# Mutating a minibinder against a Rhodococcus PH domain protein

The target is a PH (Pleckstrin Homology) domain-containing protein from Rhodococcus.

Target sequence: MAELKRSETDLNVTFTWWEALLVRRTELVIPRSSIARVDVLPGWTSEILGFRNGLVISKFLKVGTFTHPRGITRLVVMRRGEPLLRIVLRGQTAGDEFDELLISASNANDIGGVLQQVQQS

Starting binder: SDEAYEEAKSVIAFFIENNGEDDPEILREAISKAERALEKAKDEGASPDVIEFLEALIKILKERLQ

Predicted structure:
């Protein structure tokens, strides 16, 4: 399961060995200044993600990169039964490659709450 | 061990290459491959991370098949 850690300046996502194969990286470092919005969801979302490049088991697991025909690119590590953190990135800023992140993690509620409070203040 | 990791990667690759969408035969073959990989991983004393992944994957695939 992917792990979320925050610092004053960054959000770090560390992927498990099998997730890393699918998202083609072992970690992702996200400057907090590049985060436009954070949503904390209680679990799985049915949002249509577009063109699939990864592992999908409907209603249970989605891991990979997904590109909507309109050009929205998402990194997704989502599994049933886990809290889901949705991170909307400012356009051409952090990492360049992704517009949104959808990450299931056991601490997603804690991390999301902290990020939402900082951005609202 | 390296063999258990390679077997687990092979199962992932198989499912992705065959785009295991709604095809019961692909799901059954993925389950069969994953079960063989799990048995080998347990026999070799592979990392708990590999064993846990394979067990979770098999459970998910079987539930999807139902």
């Amino acid at each position: 399961m992917a792990e979320l850690k925050r610092s004053e300046t960054d959000l770090n996502v560390t992927f498990t060995w099998w997730e890393a194969l699918l998202v083609r990286r072992t970690e992702l470092v996200i400057p907090r200044s590049s985060i436009a919005r954070v949503d904390v969801l209680p679990g799985w979302t049915s949002e249509i993600l577009g063109f699939r490049n990864g592992l999908v088991i409907s209603k249970f697991l989605k891991v990979g990169t997904f590109t909507h025909p309109r050009g929205i690119t998402r990194l997704v590590v989502m599994r049933r039964g886990e809290p889901l953190l949705r991170i909307v990135l400012r356009g051409q800023t952090a990492g360049d490659e992704f517009d949104e992140l959808l990450i299931s993690a056991s601490n997603a509620n804690d991390i999301g709450g902290v990020l939402q409070q900082v951005q609202q203040s | 061990s390296d063999e258990a990791y390679e077997e687990a990667k092979s199962v992932i690759a198989f499912f992705i290459e065959n785009n295991g969408e709604d095809d019961p035969e692909i799901l059954r073959e993925a389950i069969s491959k994953a079960e063989r990989a799990l048995e080998k991983a347990k026999d070799e004393g592979a990392s708990p991370d590999v064993i846990e992944f394979l067990e979770a994957l098999i459970k998910i695939l079987k539930e999807r098949l139902q």

Nothing here has been measured at the bench: the structures and the effects on binding are all computed predictions.

## Round 1: E21→K + D49→N + I60→T

The binder's loop residue E21 forms a salt bridge with target R52. On binder helix 3, D49 grazes target W17 and I60 rests on target I57 and F60. Would E21→K + D49→N + I60→T be an upgrade?

No, it is a predicted downgrade, and the starting design remains the current lead. The variant cannot be placed reliably on the target. Lysine may repel R52, and threonine offers less hydrophobic surface, but neither effect is isolated.

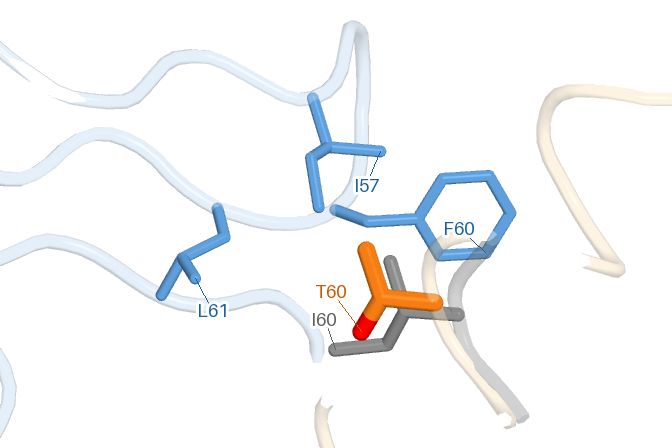
I60→T is overlaid on the earlier pose, with the old side chain gray, the new one orange, and target I57, F60 and L61 blue. The close-ups each come from a single predicted structure, whose polar contacts are dashed; some don't hold up in repeat predictions, and the text doesn't count them.

## Round 2: L61→W

Binder L61, on helix 3, lies against target I57. Is L61→W affinity-enhancing, affinity-reducing or neutral?

It is predicted to be affinity-reducing and is dropped. No dependable binding arrangement emerges, so the new contacts are unknown. The rigid indole may be too bulky for a space that accommodates leucine.

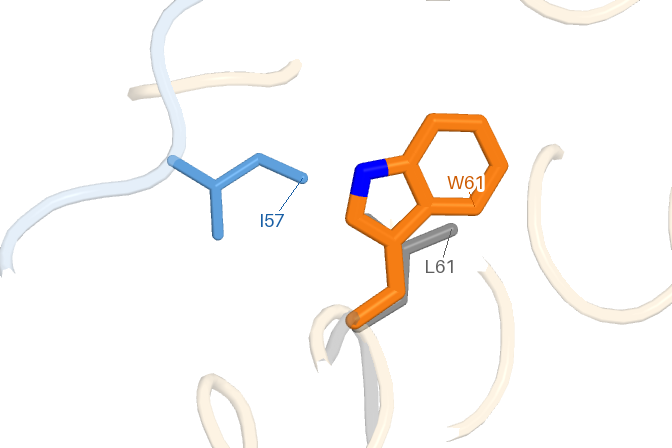
L61→W is overlaid on the earlier pose beside target I57.

## Round 3: A8→D + F15→W + I60→W

On binder helix 1, A8 meets target W17 and F15 covers target L55 and I57. Binder I60 sits against target I57 and F60. Does A8→D + F15→W + I60→W leave affinity intact?

No, predicted affinity drops, and the current lead stands. The binder's placement becomes uncertain. A charge beside W17 could be costly, as could crowding from the added tryptophans.

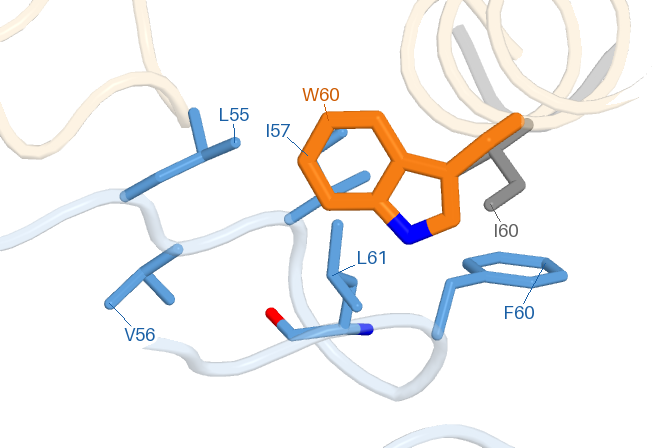
I60→W is shown on the earlier pose with target L55, V56, I57, F60 and L61.

## Round 4: N19→S + V50→I + A56→E

Binder loop residue N19 hydrogen-bonds to target R52. On helix 3, V50 touches target W17, while A56 has no consistent partner. Does N19→S + V50→I + A56→E raise, lower or preserve binding?

It raises predicted binding and becomes the current lead. S19 only brushes R52, I50 stays against W17, and E56 just reaches target R79. A larger hydrophobic side chain or a favorable charge pairing may help, though the credit cannot be divided.

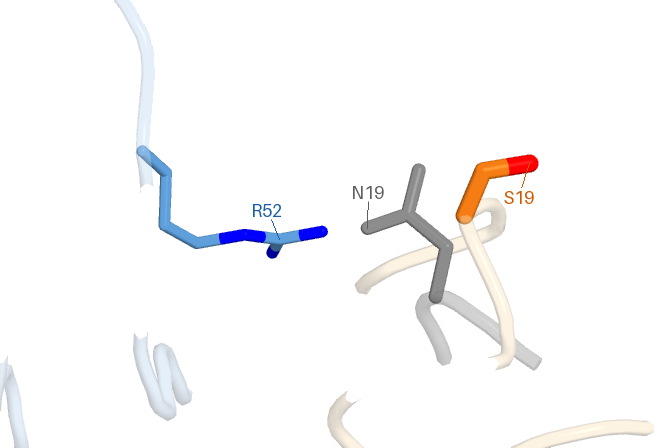
N19→S is shown beside target R52.

## Round 5: I16→V

Binder I16, on helix 1, leans on target L22. Is I16→V deleterious to binding?

No, it is predicted to be advantageous and is carried forward. V16 makes only glancing contact with target L22 and G54, while binder I12 now meets target W18. Trimming the side chain may let the helix settle more comfortably against the target.

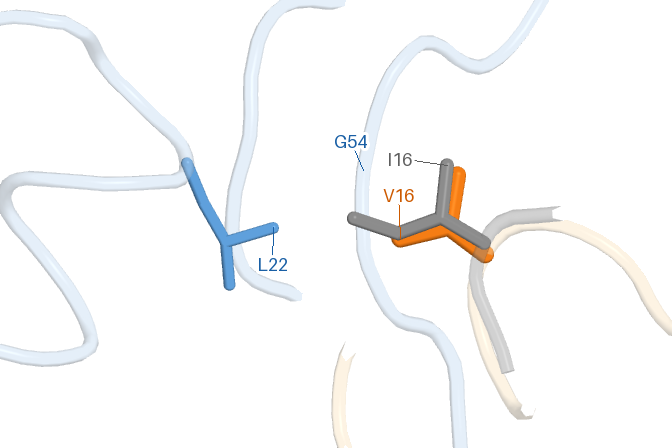
I16→V is shown with target L22 and G54.

## Round 6: V16→M + N18→W + E21→Q

Binder V16 skims target L22 and G54, and N18, also on helix 1, skims target R52. Binder E21 pairs with R52 and touches target V56. Is V16→M + N18→W + E21→Q expected to improve, impair or maintain binding?

It is expected to impair binding and is set aside. M16 presses on L22 and G54 and makes a backbone hydrogen bond to R52, while the new tryptophan grazes R52 and V56. Q21 hydrogen-bonds to the target backbone at V56 and S58 and touches I57. These gains may not repay the losses: the salt bridge, binder F15's contact with I57, and binder D22's hydrogen bond to S58.

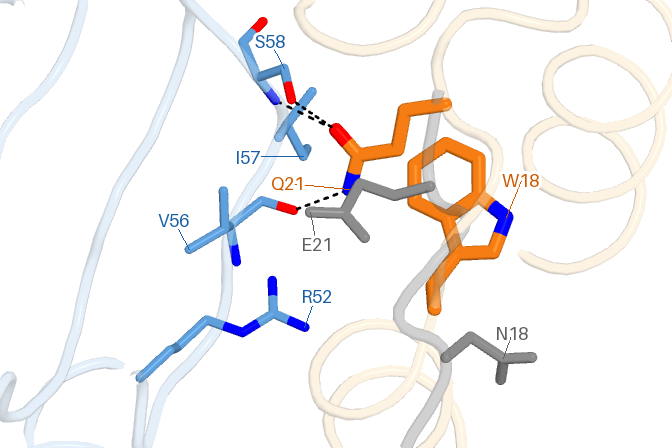
E21→Q and N18→W appear with target R52, V56, I57 and S58.

## Round 7: D22→T + D49→I + F53→I

Binder loop residue D22 hydrogen-bonds to target S58. On helix 3, D49 makes a backbone hydrogen bond to target W17, and F53 nestles against target W17 and W18. Would D22→T + D49→I + F53→I be an upgrade?

No, it is a modelled downgrade and is not kept. The binder shifts: T22 disengages, I49 meets W18, and I53 lies against target W18, L55, I57 and L61. Binder K9, V16 and I50 gain packing, but I12 and F15 lose some, and E21's salt bridge breaks. The rearranged interface may simply fit less well.

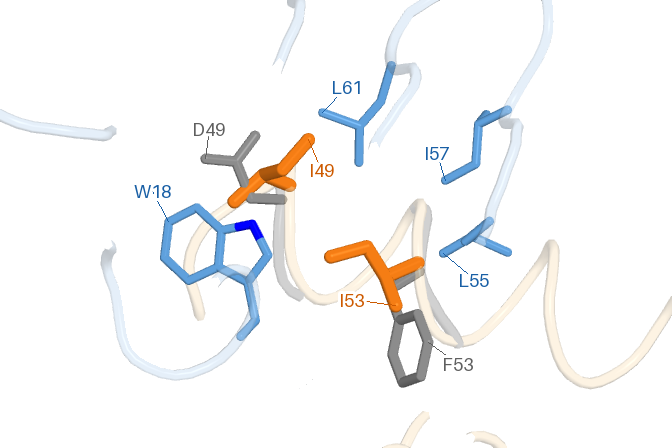
F53→I and D49→I appear with target W18, L55, I57 and L61, with the old binder overlaid on the new pose.

## Round 8: F53→R + L61→F + R64→Q

Along binder helix 3, F53 contacts target W17 and W18, and L61 contacts target I57. Binder R64 lies across target I57 and F60 and hydrogen-bonds to the backbone of S58. Does F53→R + L61→F + R64→Q enhance affinity, reduce it or leave it alone?

It reduces predicted affinity sharply, so the current lead holds. No trustworthy complex emerges. Putting a charge in place of the central phenyl ring is a plausible cause, though the other mutations may contribute.

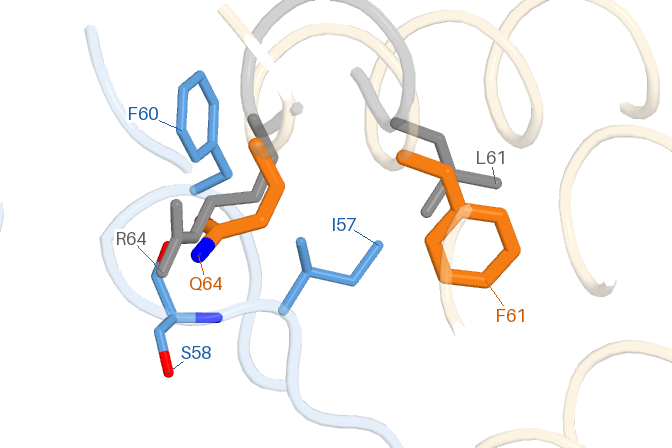
R64→Q and L61→F are overlaid on the earlier pose near target I57, S58 and F60.

## Round 9: E21→P + E56→A + R64→K

In the current lead, E21 and E56 form salt bridges with target R52 and R79, respectively, and R64 engages target I57, S58 and F60. Does affinity survive E21→P + E56→A + R64→K intact?

No, computed affinity falls steeply, and the variant is discarded. Its position on the target is unclear. Neither proline nor alanine can form a salt bridge, and proline may also distort the loop.

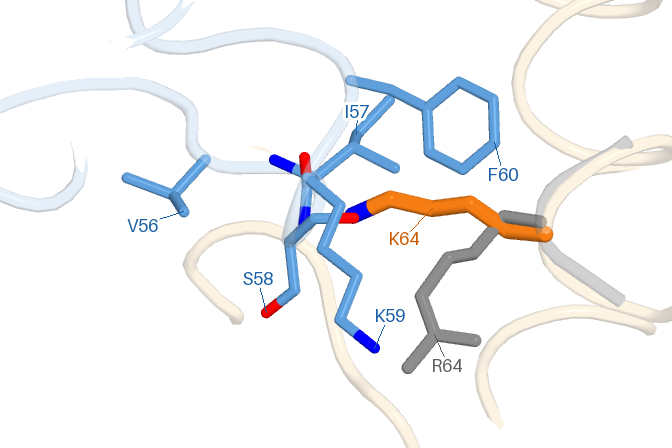
R64→K is shown on the earlier pose with target V56, I57, S58, K59 and F60.

## Round 10: F53→Y + I60→W

Binder F53 sits against target W17 and W18, and binder I60 against target I57 and F60. Will F53→Y + I60→W raise, lower or preserve binding?

It greatly lowers predicted binding, leaving the current lead in place. Without a reliable structure, the cause is conjecture: tyrosine may bury an unpaired hydroxyl, or tryptophan may overfill its site.

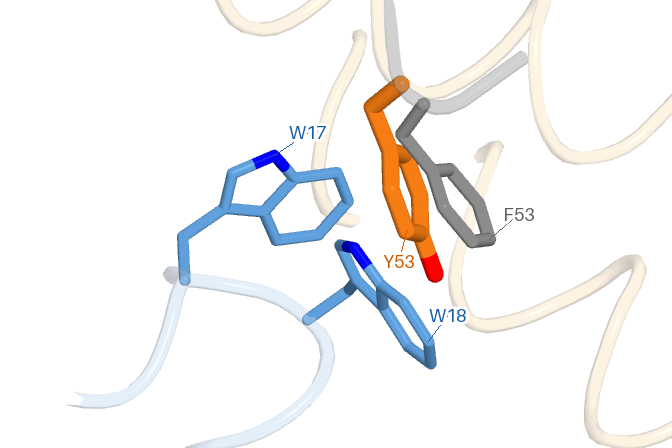
F53→Y is overlaid on the earlier pose beside target W17 and W18.

## Round 11: Y5→K + K9→W + L61→M

On binder helix 1, Y5 touches target W17 and K9 touches target L21. Binder L61 meets target I57. Is Y5→K + K9→W + L61→M deleterious?

Yes, it is predicted to be severely deleterious and is dropped. The variant has no well-defined placement. Losing an aromatic partner for W17 or adding bulk near L21 could unsettle helix 1, and methionine may also play a part.

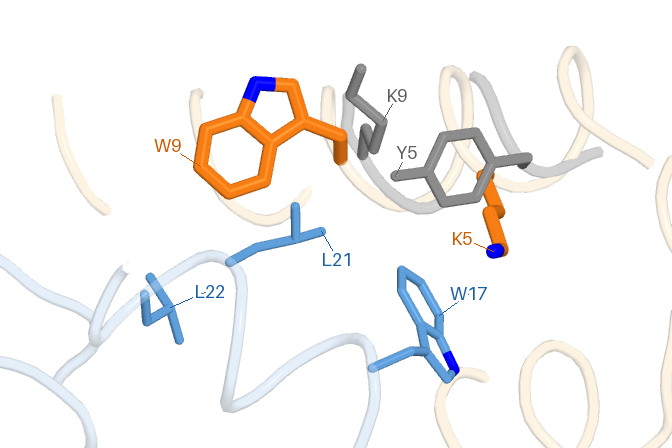
K9→W and Y5→K are shown with target W17, L21 and L22.

## Round 12: L57→M + K59→R + E63→A

On binder helix 3, L57 only brushes target I57, K59 has no lasting target contact, and E63 rests on target F60. Suppose L57→M + K59→R + E63→A is swapped in: is that an upgrade?

Yes, it is a predicted upgrade and becomes the current lead. M57 reaches target W18 and L61, A63 stays on F60, and R59 remains unengaged. In the binder loop, S19 and G20 gain hydrogen bonds to the backbone of target V56, and the S19 backbone bonds to target R52. Meanwhile, binder F15 leaves I57, E21 loses its salt bridge, and D22 releases target S58. Methionine's flexible reach and the new loop bonds plausibly outweigh these losses, but no mutation is tested alone.

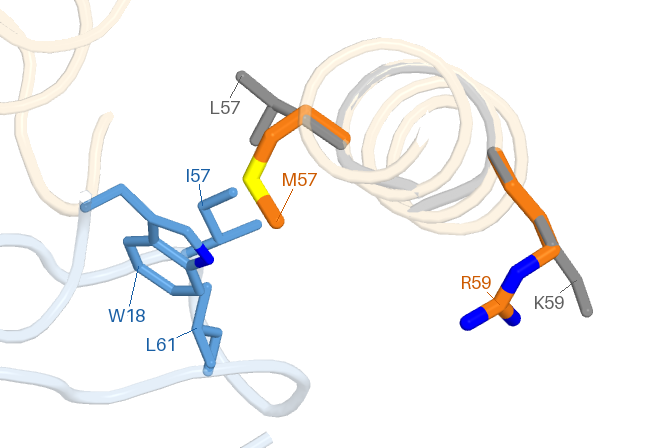
L57→M and K59→R appear with target W18, I57 and L61.

## Round 13: R64→A

Binder R64 now lies along target I57, S58 and F60. Should R64→A be classed as affinity-enhancing, affinity-reducing or neutral?

The prediction is roughly neutral, and the current lead is retained. A64 touches only F60, and binder M57 loses contact with target W18. Arginine's extra reach apparently brings little net benefit here.

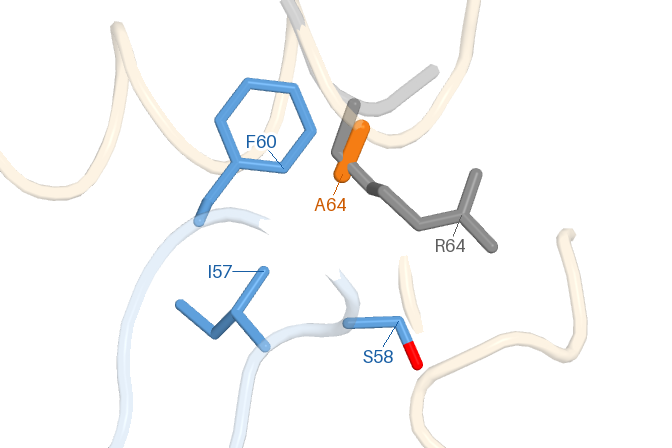
R64→A is shown beside target I57, S58 and F60.

## Round 14: E7→M

Binder E7, on helix 1, makes no persistent contact with the target. Does E7→M leave affinity intact?

Yes, predicted affinity is essentially intact, and the mutation is not adopted. M7 also stays clear of the target, which probably explains the result. Binder D22 regains its hydrogen bond to target S58 without evident benefit.

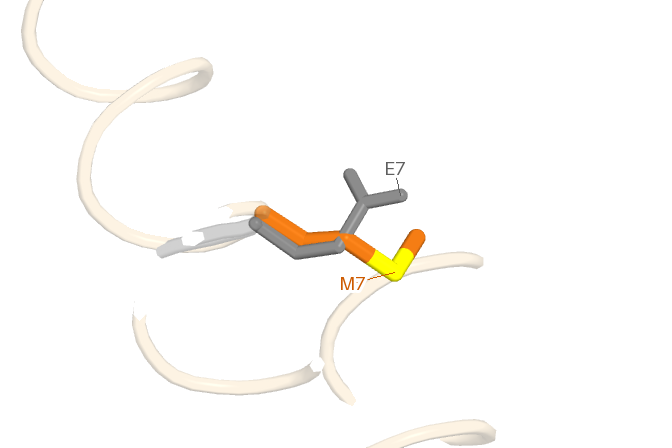
E7→M is shown with no target residue near enough to draw.

## Round 15: Y5→L + I50→T

Binder Y5 and I50 both press against target W17, from different helices. Does Y5→L + I50→T raise, lower or preserve binding?

It lowers modelled binding and is set aside. L5 still meets W17, but T50 scarcely reaches it. Binder K9 leaves target L21, and binder D49 loses its backbone hydrogen bond to W17. The smaller side chains, one of them polar, probably enclose this tryptophan less well.

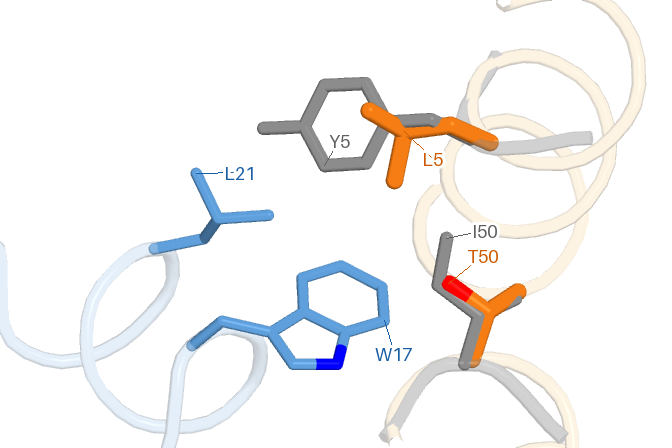
Y5→L and I50→T appear with target W17 and L21.

## Round 16: F53→S

The ring of binder F53 lies against target W17 and W18. Is F53→S deleterious to binding?

Yes, the predicted loss is large, and F53 stays. S53 still touches both tryptophans, but a small polar group probably cannot replace a broad hydrophobic face. Binder K9 and M57 also lose target L21 and L61, respectively. New contacts from binder S19 to target L55 and binder D22 to target S58 do not appear to compensate.

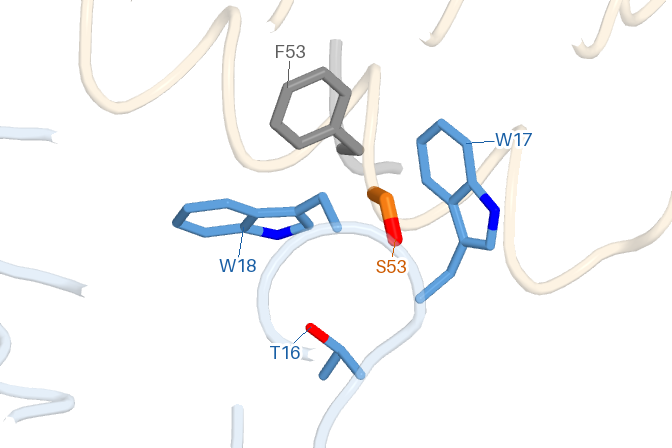
F53→S is shown with target T16, W17 and W18.

## Round 17: F15→L + R64→A

Binder F15 rests on target L55, while binder R64 spans target I57, S58 and F60. Is F15→L + R64→A likely to improve, impair or maintain binding?

It is predicted to improve binding greatly and becomes the current lead. L15 keeps the L55 contact, and A64 keeps only F60. Since R64→A alone is about neutral in round 13, F15→L probably drives the gain, at least alongside A64. Leucine may fit more easily than a rigid ring, but the contacts do not explain so large a change.

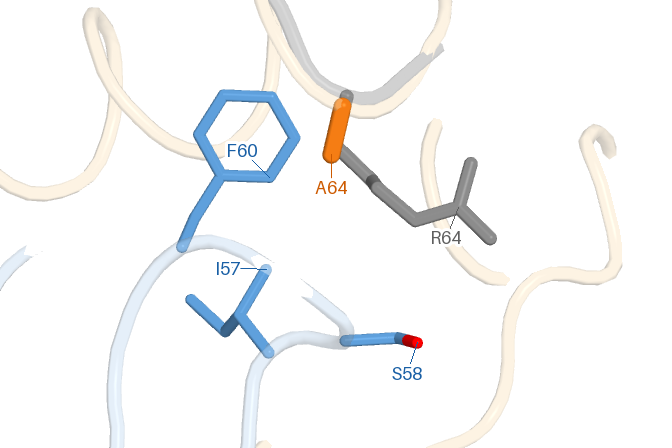
R64→A appears next to target I57, S58 and F60.

## Round 18: F53→M + L61→F + A63→M

Binder F53 meets target W17 and W18, binder L61 meets target I57, and binder A63 meets target F60. Would F53→M + L61→F + A63→M be an upgrade?

No, it is a computed downgrade and is not kept. Each new side chain retains its predecessor's partners, yet binder K9, I12 and V16 lose target L21, W17 and L55, respectively. Reshaping helix 3 may loosen the seating of helix 1.

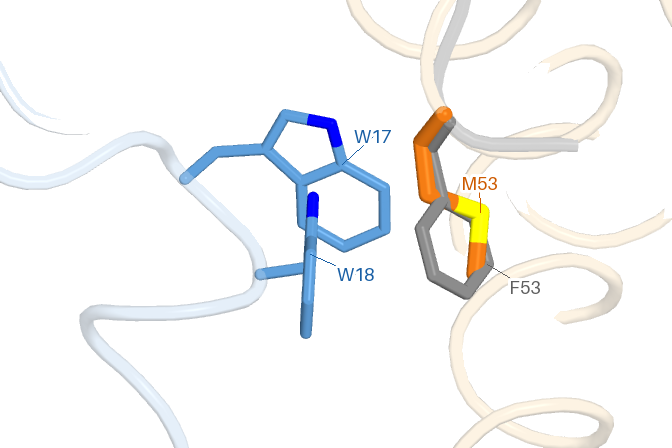
F53→M is shown beside target W17 and W18.

## Round 19: G20→S + D49→S + M57→A

Binder G20 hydrogen-bonds to target V56, backbone to backbone. Binder D49 touches target W17 and bonds to it through the backbone, while binder M57 contacts target W18 and L61. Is G20→S + D49→S + M57→A affinity-enhancing, affinity-reducing or neutral?

It is predicted to be affinity-reducing, so the current lead stands. S20 and A57 both disengage, S49 keeps only its hydrogen bond, and binder S19 loses its bond to the backbone of target G54. The loop may need glycine's flexibility, and alanine probably leaves a gap where methionine fits.

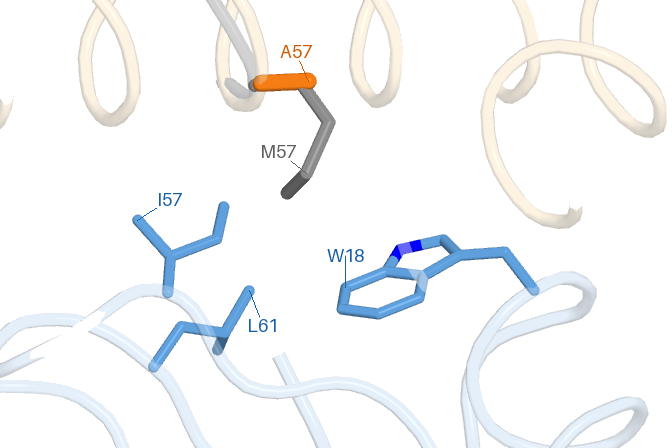
M57→A is shown with target W18, I57 and L61.

## Which design comes out best?

The design from round 17 is predicted to bind far better than the start, with a confidently modelled interface. It carries F15→L + I16→V + N19→S + V50→I + A56→E + L57→M + K59→R + E63→A + R64→A.

Final binder: SDEAYEEAKSVIAFLVENSGEDDPEILREAISKAERALEKAKDEGASPDIIEFLEEMIRILKAALQ

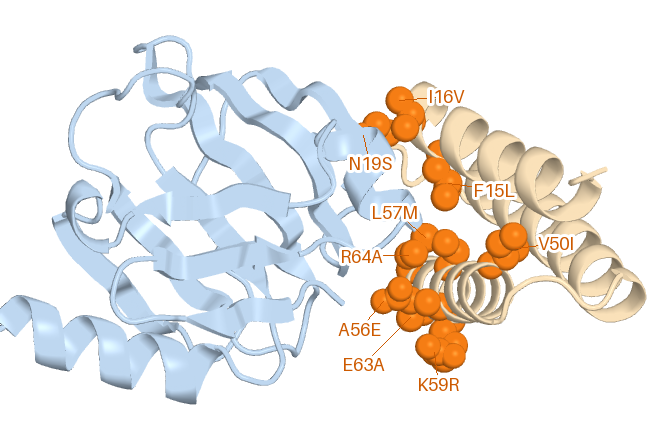
The final complex shows the target in pale blue and the binder in pale orange, with side chains that differ from the start as orange spheres.

## What does this target want from a binder?

The predictions favor a hydrophobic cradle around target W17 and W18. Binder F53 is its best-supported member, joined by aromatic Y5, small A8, aliphatic I12 and I50, and flexible M57. Binder K9 covers nearby target L21.

Along target L55, I57 and F60, they favor modest nonpolar side chains: binder L15, V16, I60 and L61, with alanine sufficient at 63 and 64. The favored polar contacts run from binder S19 and G20 to the target strand between R52 and V56, from the binder's D49 backbone to target W17, and from binder E56 to target R79.

The clearest things to avoid are serine at binder position 53 and tryptophan at 61. Other replacements at 53, threonine at 50, alanine at 57, and threonine or tryptophan at 60 also fare poorly, though only tested in combinations. Overall, the predictions favor a comfortable fit over added bulk.